The starting design was an 81-residue helical minibinder that rested its second, third and fourth helices against a NADAR family protein from Alteromonas.

Target sequence: MGEGIEEIRFYRANEKPYGAFSNLSRWPVIFEGIEYPTAEHAYQAGKARKPAVRDWILSAPSPSLVAMAAHGLYYWDIVPGWSKNKFTRMKHILIAKYTQHPELRALLDSTGDARLVESATVDNEVNRTWGEVNGKGKNMLGVLLMEVREELRQDAQSEKKRA

Starting design: ERALKRLLRRLARENDLDISDDTIDRILRAFREDAEEFGLSDDELKTMIRYFVFALVIIAKRNRSYSVEEVVEAFLDILQH

The two are predicted to dock like this:
Amino acid sequence: MGEGIEEIRFYRANEKPYGAFSNLSRWPVIFEGIEYPTAEHAYQAGKARKPAVRDWILSAPSPSLVAMAAHGLYYWDIVPGWSKNKFTRMKHILIAKYTQHPELRALLDSTGDARLVESATVDNEVNRTWGEVNGKGKNMLGVLLMEVREELRQDAQSEKKRA
Amino acid sequence: ERALKRLLRRLARENDLDISDDTIDRILRAFREDAEEFGLSDDELKTMIRYFVFALVIIAKRNRSYSVEEVVEAFLDILQH
């Protein structure tokens, strides 16, 4: 019989230590040559068709307002194919975030093989897609974090062989 | 507190956004929780109010299928996460 499933849930960006896994957590990330204050900024920067709309979204005074503004976009302001491509974009941003911050890389690795879950309290489509509300949802942020965790471990093994 | 509520009420009125006082209180509560989470100043709270009202003008008024209150509710759902 295998070990029981260990689960780590994270919610608010300011909780320690796992609030750092929130895309809203203030960990700057360089992505596609641009430095963003958070992973959320980097992610939402790809959603708007027009540079002026993107710039307005990114001008929000908090990461939550960035997410709010981007969620309010109508289909004619959204890049074609966003609903399919957003997951690949998020994964690339997470790779950048956890590669660029050694302490986050160490934190992610320290979670072992635990299931990582973004918890949310408001039951909506966004939260059911990226996390879980009362145990329900696709938890795509958690899924992508666990994929990044494994990929960075493989990179670390390759680095050790060359050292 | 009182100044932030007056600012939001004034900006909503200036932009013909029909928002009840109860909804204004809910918006300000969400902003205060957000400021605590991200360490935002009082000046940044004023900026949040201006940003929120501008977002309502752009988004709610471009699609008459939704009332202002419905857009506010959707916005609060994202902000409260």

On the binder's helix 2, D34 hydrogen-bonded to target S62 and S64, and E37 formed a salt bridge with target R12. Helix 3 laid Y51 against target W56, A60, P61 and A69. Helix 4 covered target M68 and led to the terminal H81, beside target Y11. All structures and outcomes here were computed, and none was tested experimentally.

## Variant 1

With E37->L/E44->D/Y51->V/D77->L, predicted affinity fell sharply relative to the starting design, the first template. L37 could not pair with target R12, and the small V51 lost tyrosine's hydrogen bonds to the target backbone and its contacts with target P61 and A69. Either loss could have mattered.

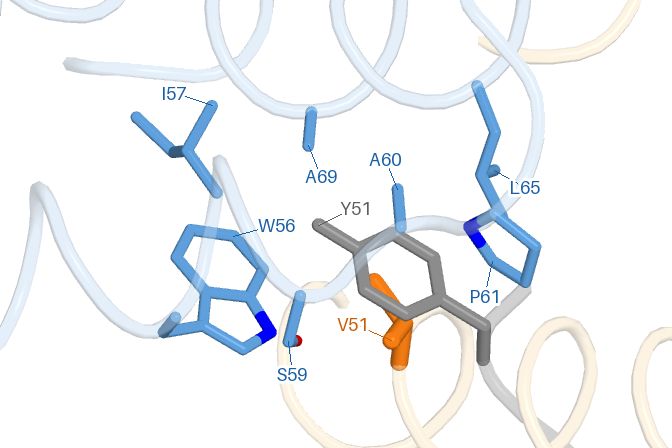
Y51->V near target W56, A60 and L65, with the old side chain gray, the new one orange and target residues blue. Only one of the repeated predictions is pictured each time, with dashes for its possible hydrogen bonds; only those that persist from model to model count as bonds in the text.

## Variant 2

Y51->F/N63->R/A74->D/D77->S was predicted to strengthen binding and became the template. Lacking a hydroxyl, F51 gave up hydrogen bonds to the backbone of target W56 and I57, but added nonpolar contacts with target L65 and M68. D74 hydrogen-bonded to target H71, where alanine had made no lasting contact. R63 and S77 gained backbone hydrogen bonds with target Y74 and N124, respectively. Any of these could have contributed.

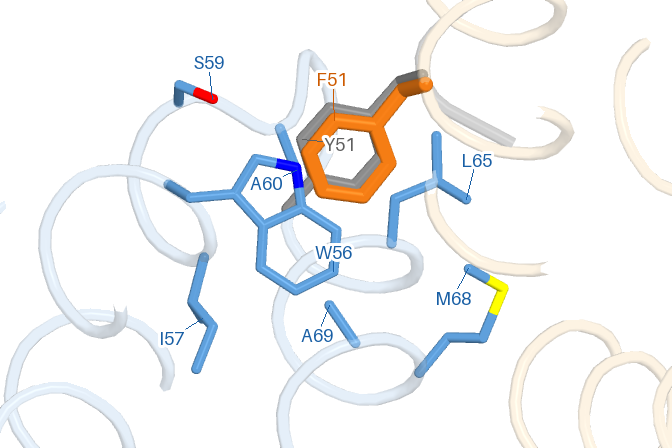
Y51->F among target W56, L65, M68 and A69.

## Variant 3

Predicted affinity held steady with L40->Q/E44->D/F75->M, so the template was kept. Q40 gained a hydrogen bond to the backbone of target P61, while the binder's backbone bonds with target Y74 disappeared, perhaps offsetting it. M75, still hydrophobic, lay against target M68 as phenylalanine had.

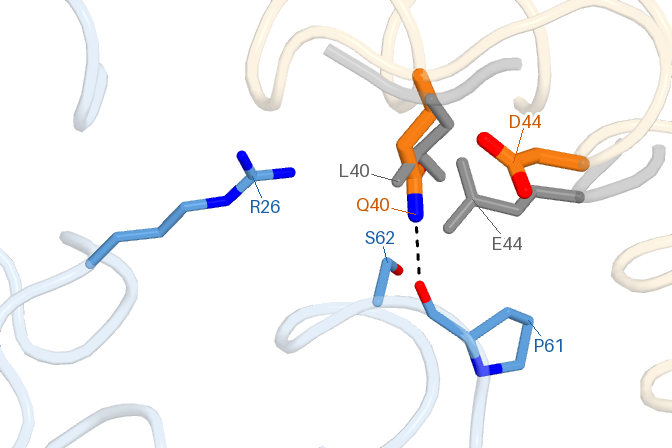
L40->Q/E44->D with target R26, P61 and S62.

## Variant 4

F51->Y/R62->W/L79->M left the modelled interaction about as strong and was not adopted. Y51 recovered its hydrogen bonds to the target backbone, W62 lost arginine's salt bridge with target D77, and M79 reached target M68. Unless these effects cancelled, either aromatic ring seemed to suit binder position 51.

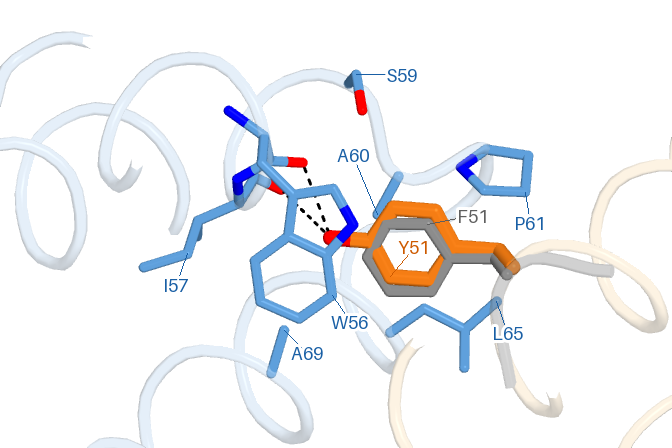
F51->Y beside target W56, I57 and P61.

## Variant 5

D74->H/F75->W/S77->A was expected to reduce affinity and was dropped. H74 touched target H71 and V126 but lacked aspartate's hydrogen bond. The larger W75 added contacts with target S64 and L65, while binder F51 lost touch with target M68. The missing bond or the extra bulk may have outweighed the gains.

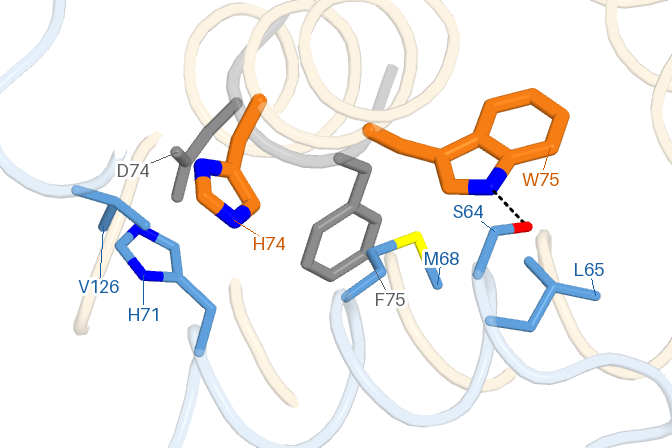
D74->H/F75->W near target S64, M68 and H71, with the old binder overlaid on the new pose.

## Variant 6

Predicted affinity rose with T47->P/I59->A/H81->R, making this the new template. R81 kept histidine's backbone pairing with target T121, extended it to target V122, and added backbone hydrogen bonds with target Y11 and N127. It also leaned on target L24. P47 and A59 only grazed the target, so the better-anchored terminus was the likeliest explanation, despite the nearby positive charge of target R12. The arginine was never tested alone, however.

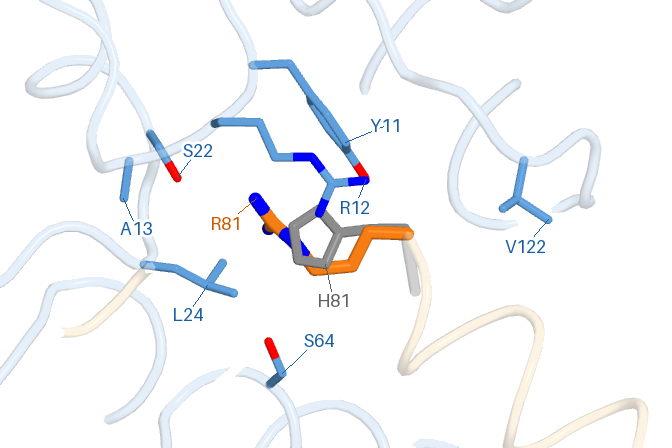
H81->R among target Y11, R12, L24 and V122.

## Variant 7

The modelled interaction got weaker with E36->D/F38->P/P47->L/F51->Y, and the template stood. P38 lost the phenyl ring's contacts with target A13, L24 and P63. Binder E37 switched its salt bridge from target R12 to target R26, and binder D34 lost its bond to target S62. Proline may have distorted helix 2, a cost that the restored hydrogen bonds of Y51 apparently did not cover.

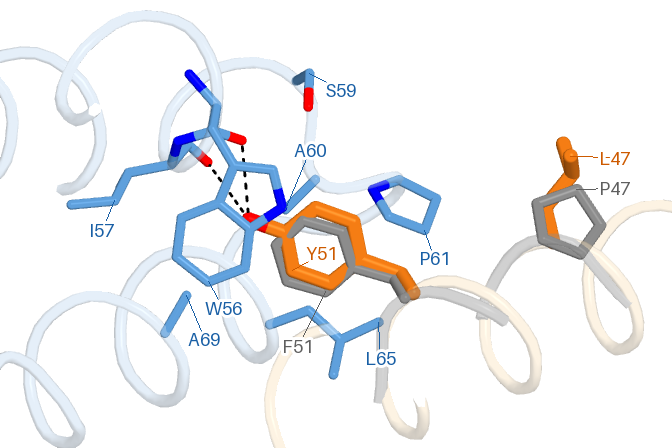
P47->L/F51->Y with target W56, I57 and P61.

## Variant 8

A3->E/E33->D/I58->F made little difference to predicted affinity and was not carried forward. Binder positions 3 and 33 had no lasting contact before or after, and F58 only brushed target W56, L73 and D77. These sites were probably too peripheral to matter much.

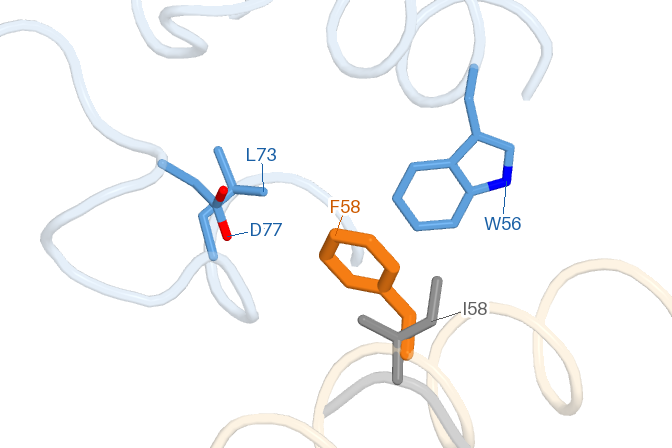
I58->F near target W56, L73 and D77.

## Variant 9

R63->K/D74->Q/R81->Y was predicted to destabilize the complex and was set aside. Q74 let go of target H71, and K63 lost what little contact arginine had. Y81 still lay against target Y11 and L24, but without the backbone bonds to target T121, V122 and N127. Ring packing seemed a poor exchange for these polar links.

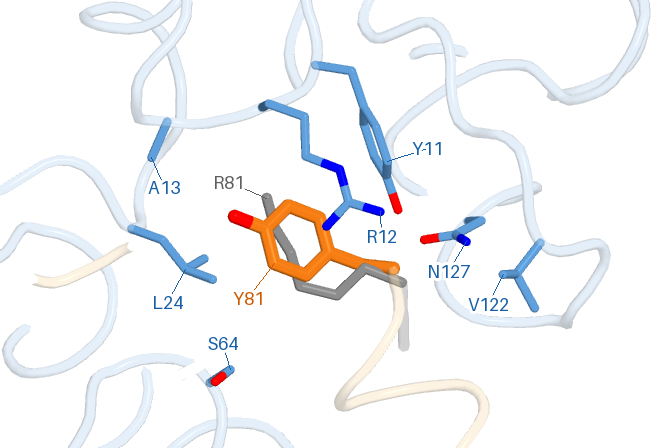
R81->Y among target Y11, R12, L24 and N127.

## Variant 10

D34->Y/F51->V/A55->F was expected to reduce affinity greatly and was discarded. The binder could not be placed reliably, so its contacts offered no explanation. In the template, D34 bonded to target S62 and S64, while F51 and A55 both met target W56. Removing the carboxylate and rearranging the bulk around that tryptophan may have spoiled the fit.

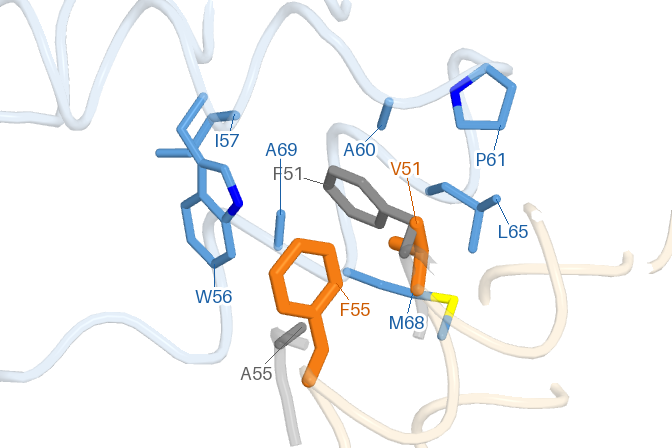
F51->V/A55->F with target W56, A60 and L65.

## Variant 11

Predicted affinity fell steeply with L40->M/F54->I/F75->I/R81->W, leaving the template in place. W81 rested on target R12 and bonded to target T121, but lost the links to target Y11, V122 and N127. I54 and I75 still met target W56 and M68, respectively, and M40 added target P61. The loosened terminus was therefore a plausible cause, though the beta-branched isoleucines may also have fitted their helices less well.

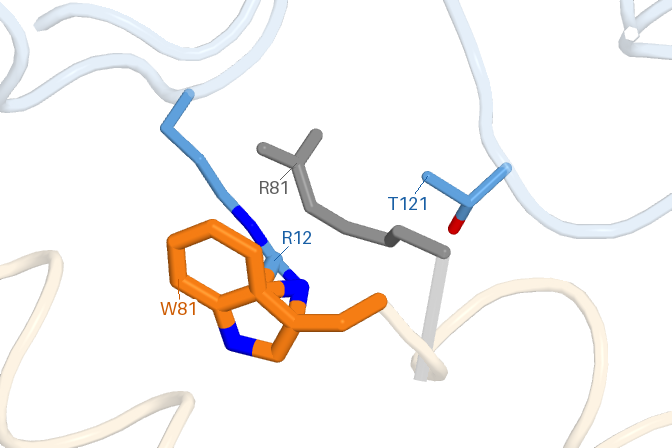
R81->W beside target R12 and T121, with the old binder overlaid on the new pose.

## Variant 12

E37->K/A59->N/F75->I was predicted to weaken binding and was not kept. K37 put a positive charge beside target R12, probably turning an attraction into a repulsion. I75 stayed on target M68 but no longer reached target G72. N59 gained a backbone hydrogen bond with target Y74, seemingly too little to compensate.

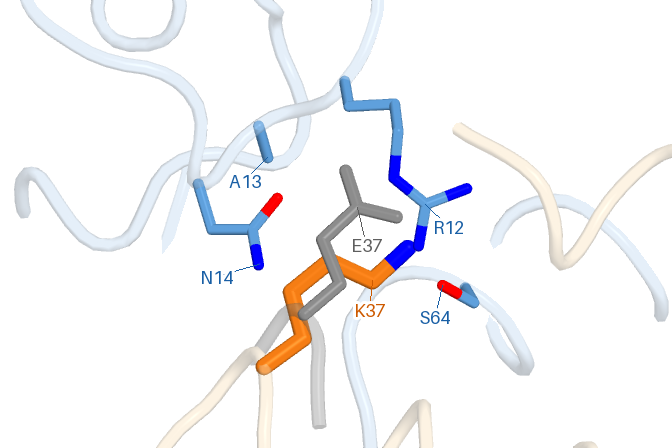
E37->K near target R12, A13 and N14.

## Variant 13

The modelled interaction was essentially unchanged by D16->G/F54->Q/D74->S/F75->L, so the template remained. S74 preserved the hydrogen bond to target H71, L75 still covered target M68, and Q54 both touched and hydrogen-bonded to target W56. G16 made no lasting contact. Each interface replacement appeared to do its predecessor's main job.

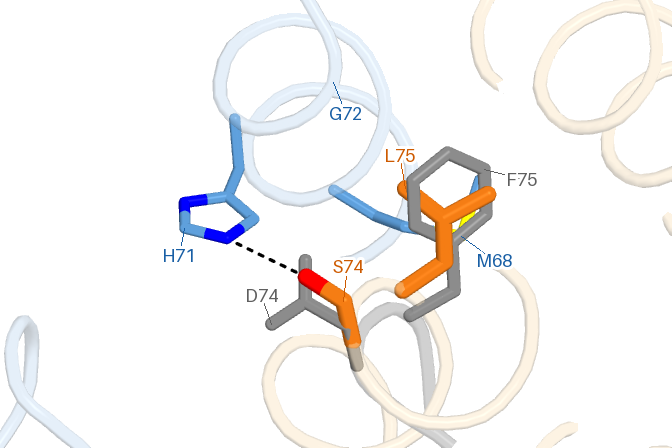
D74->S/F75->L with target M68, H71 and G72.

## Variant 14

F31->Y/F38->M/F51->I/F52->L was predicted to destabilize the complex severely and was rejected. No trustworthy binding arrangement emerged, leaving the cause uncertain. The template's F38, F51 and F52 had covered nonpolar surface including target L24, W56 and M68, and losing those rings together plausibly removed too much packing.

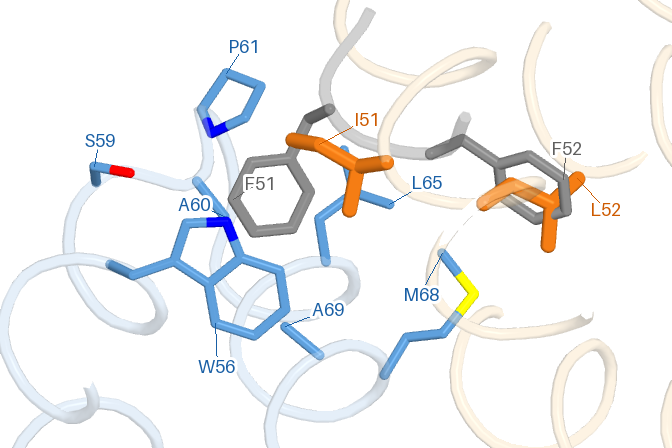
F51->I/F52->L with target W56, L65 and M68.

## Variant 15

With A3->E/F38->H/F54->Q, predicted affinity stayed level and the template was retained. H38 kept a flat ring against target L24 and P63 and added a hydrogen bond to target S64, suggesting that a polar ring could serve here. Q54 again bonded to target W56, and E3 stayed off the interface.

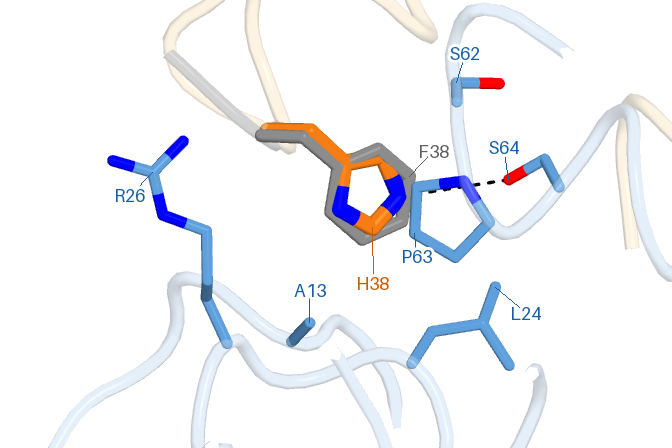
F38->H among target L24, P63 and S64.

## What the predictions favored

The best design was variant 6, which carried Y51->F/N63->R/A74->D/D77->S from variant 2 plus T47->P/I59->A/H81->R. Its interface was modelled with confidence, and its predicted affinity was far above that of the starting design.

Final design: ERALKRLLRRLARENDLDISDDTIDRILRAFREDAEEFGLSDDELKPMIRFFVFALVIAAKRRRSYSVEEVVEDFLSILQR

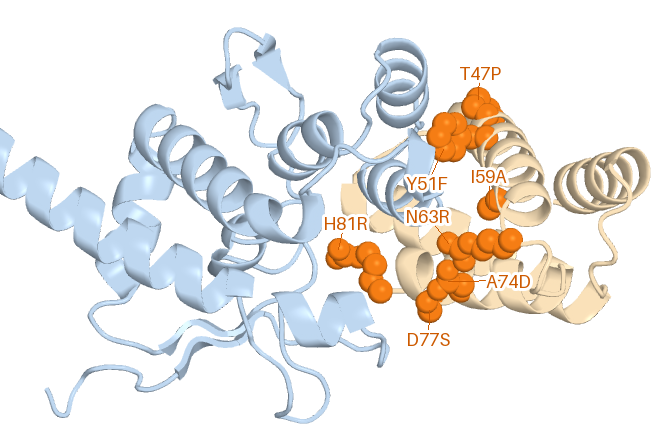
The final complex, with the target pale blue, the binder pale orange and side chains that differ from the start as orange spheres.

Because substitutions came in groups, the preferences at individual binder positions are inferences. The predictions favored an aromatic ring, F or Y, at position 51 against the nonpolar patch around target W56 and P61, and another, F or H, at 38 against target L24 and P63. Target M68 was covered by hydrophobic side chains at binder positions 52, 75 and 78, with F, M or L accepted at 75.

Around that core, they favored acidic residues at 34 and 37, facing target S62, S64 and R12, and a short hydrogen-bonding side chain, D or S, at 74 for target H71. At 81 they favored arginine, with backbone bonds to target T121 and V122.

The choices to avoid were those that accompanied weaker predicted binding, chiefly V or I at 51, loss of the negative charge at 34 or 37, proline at 38, H or Q at 74, I or W at 75, and Y or W at 81.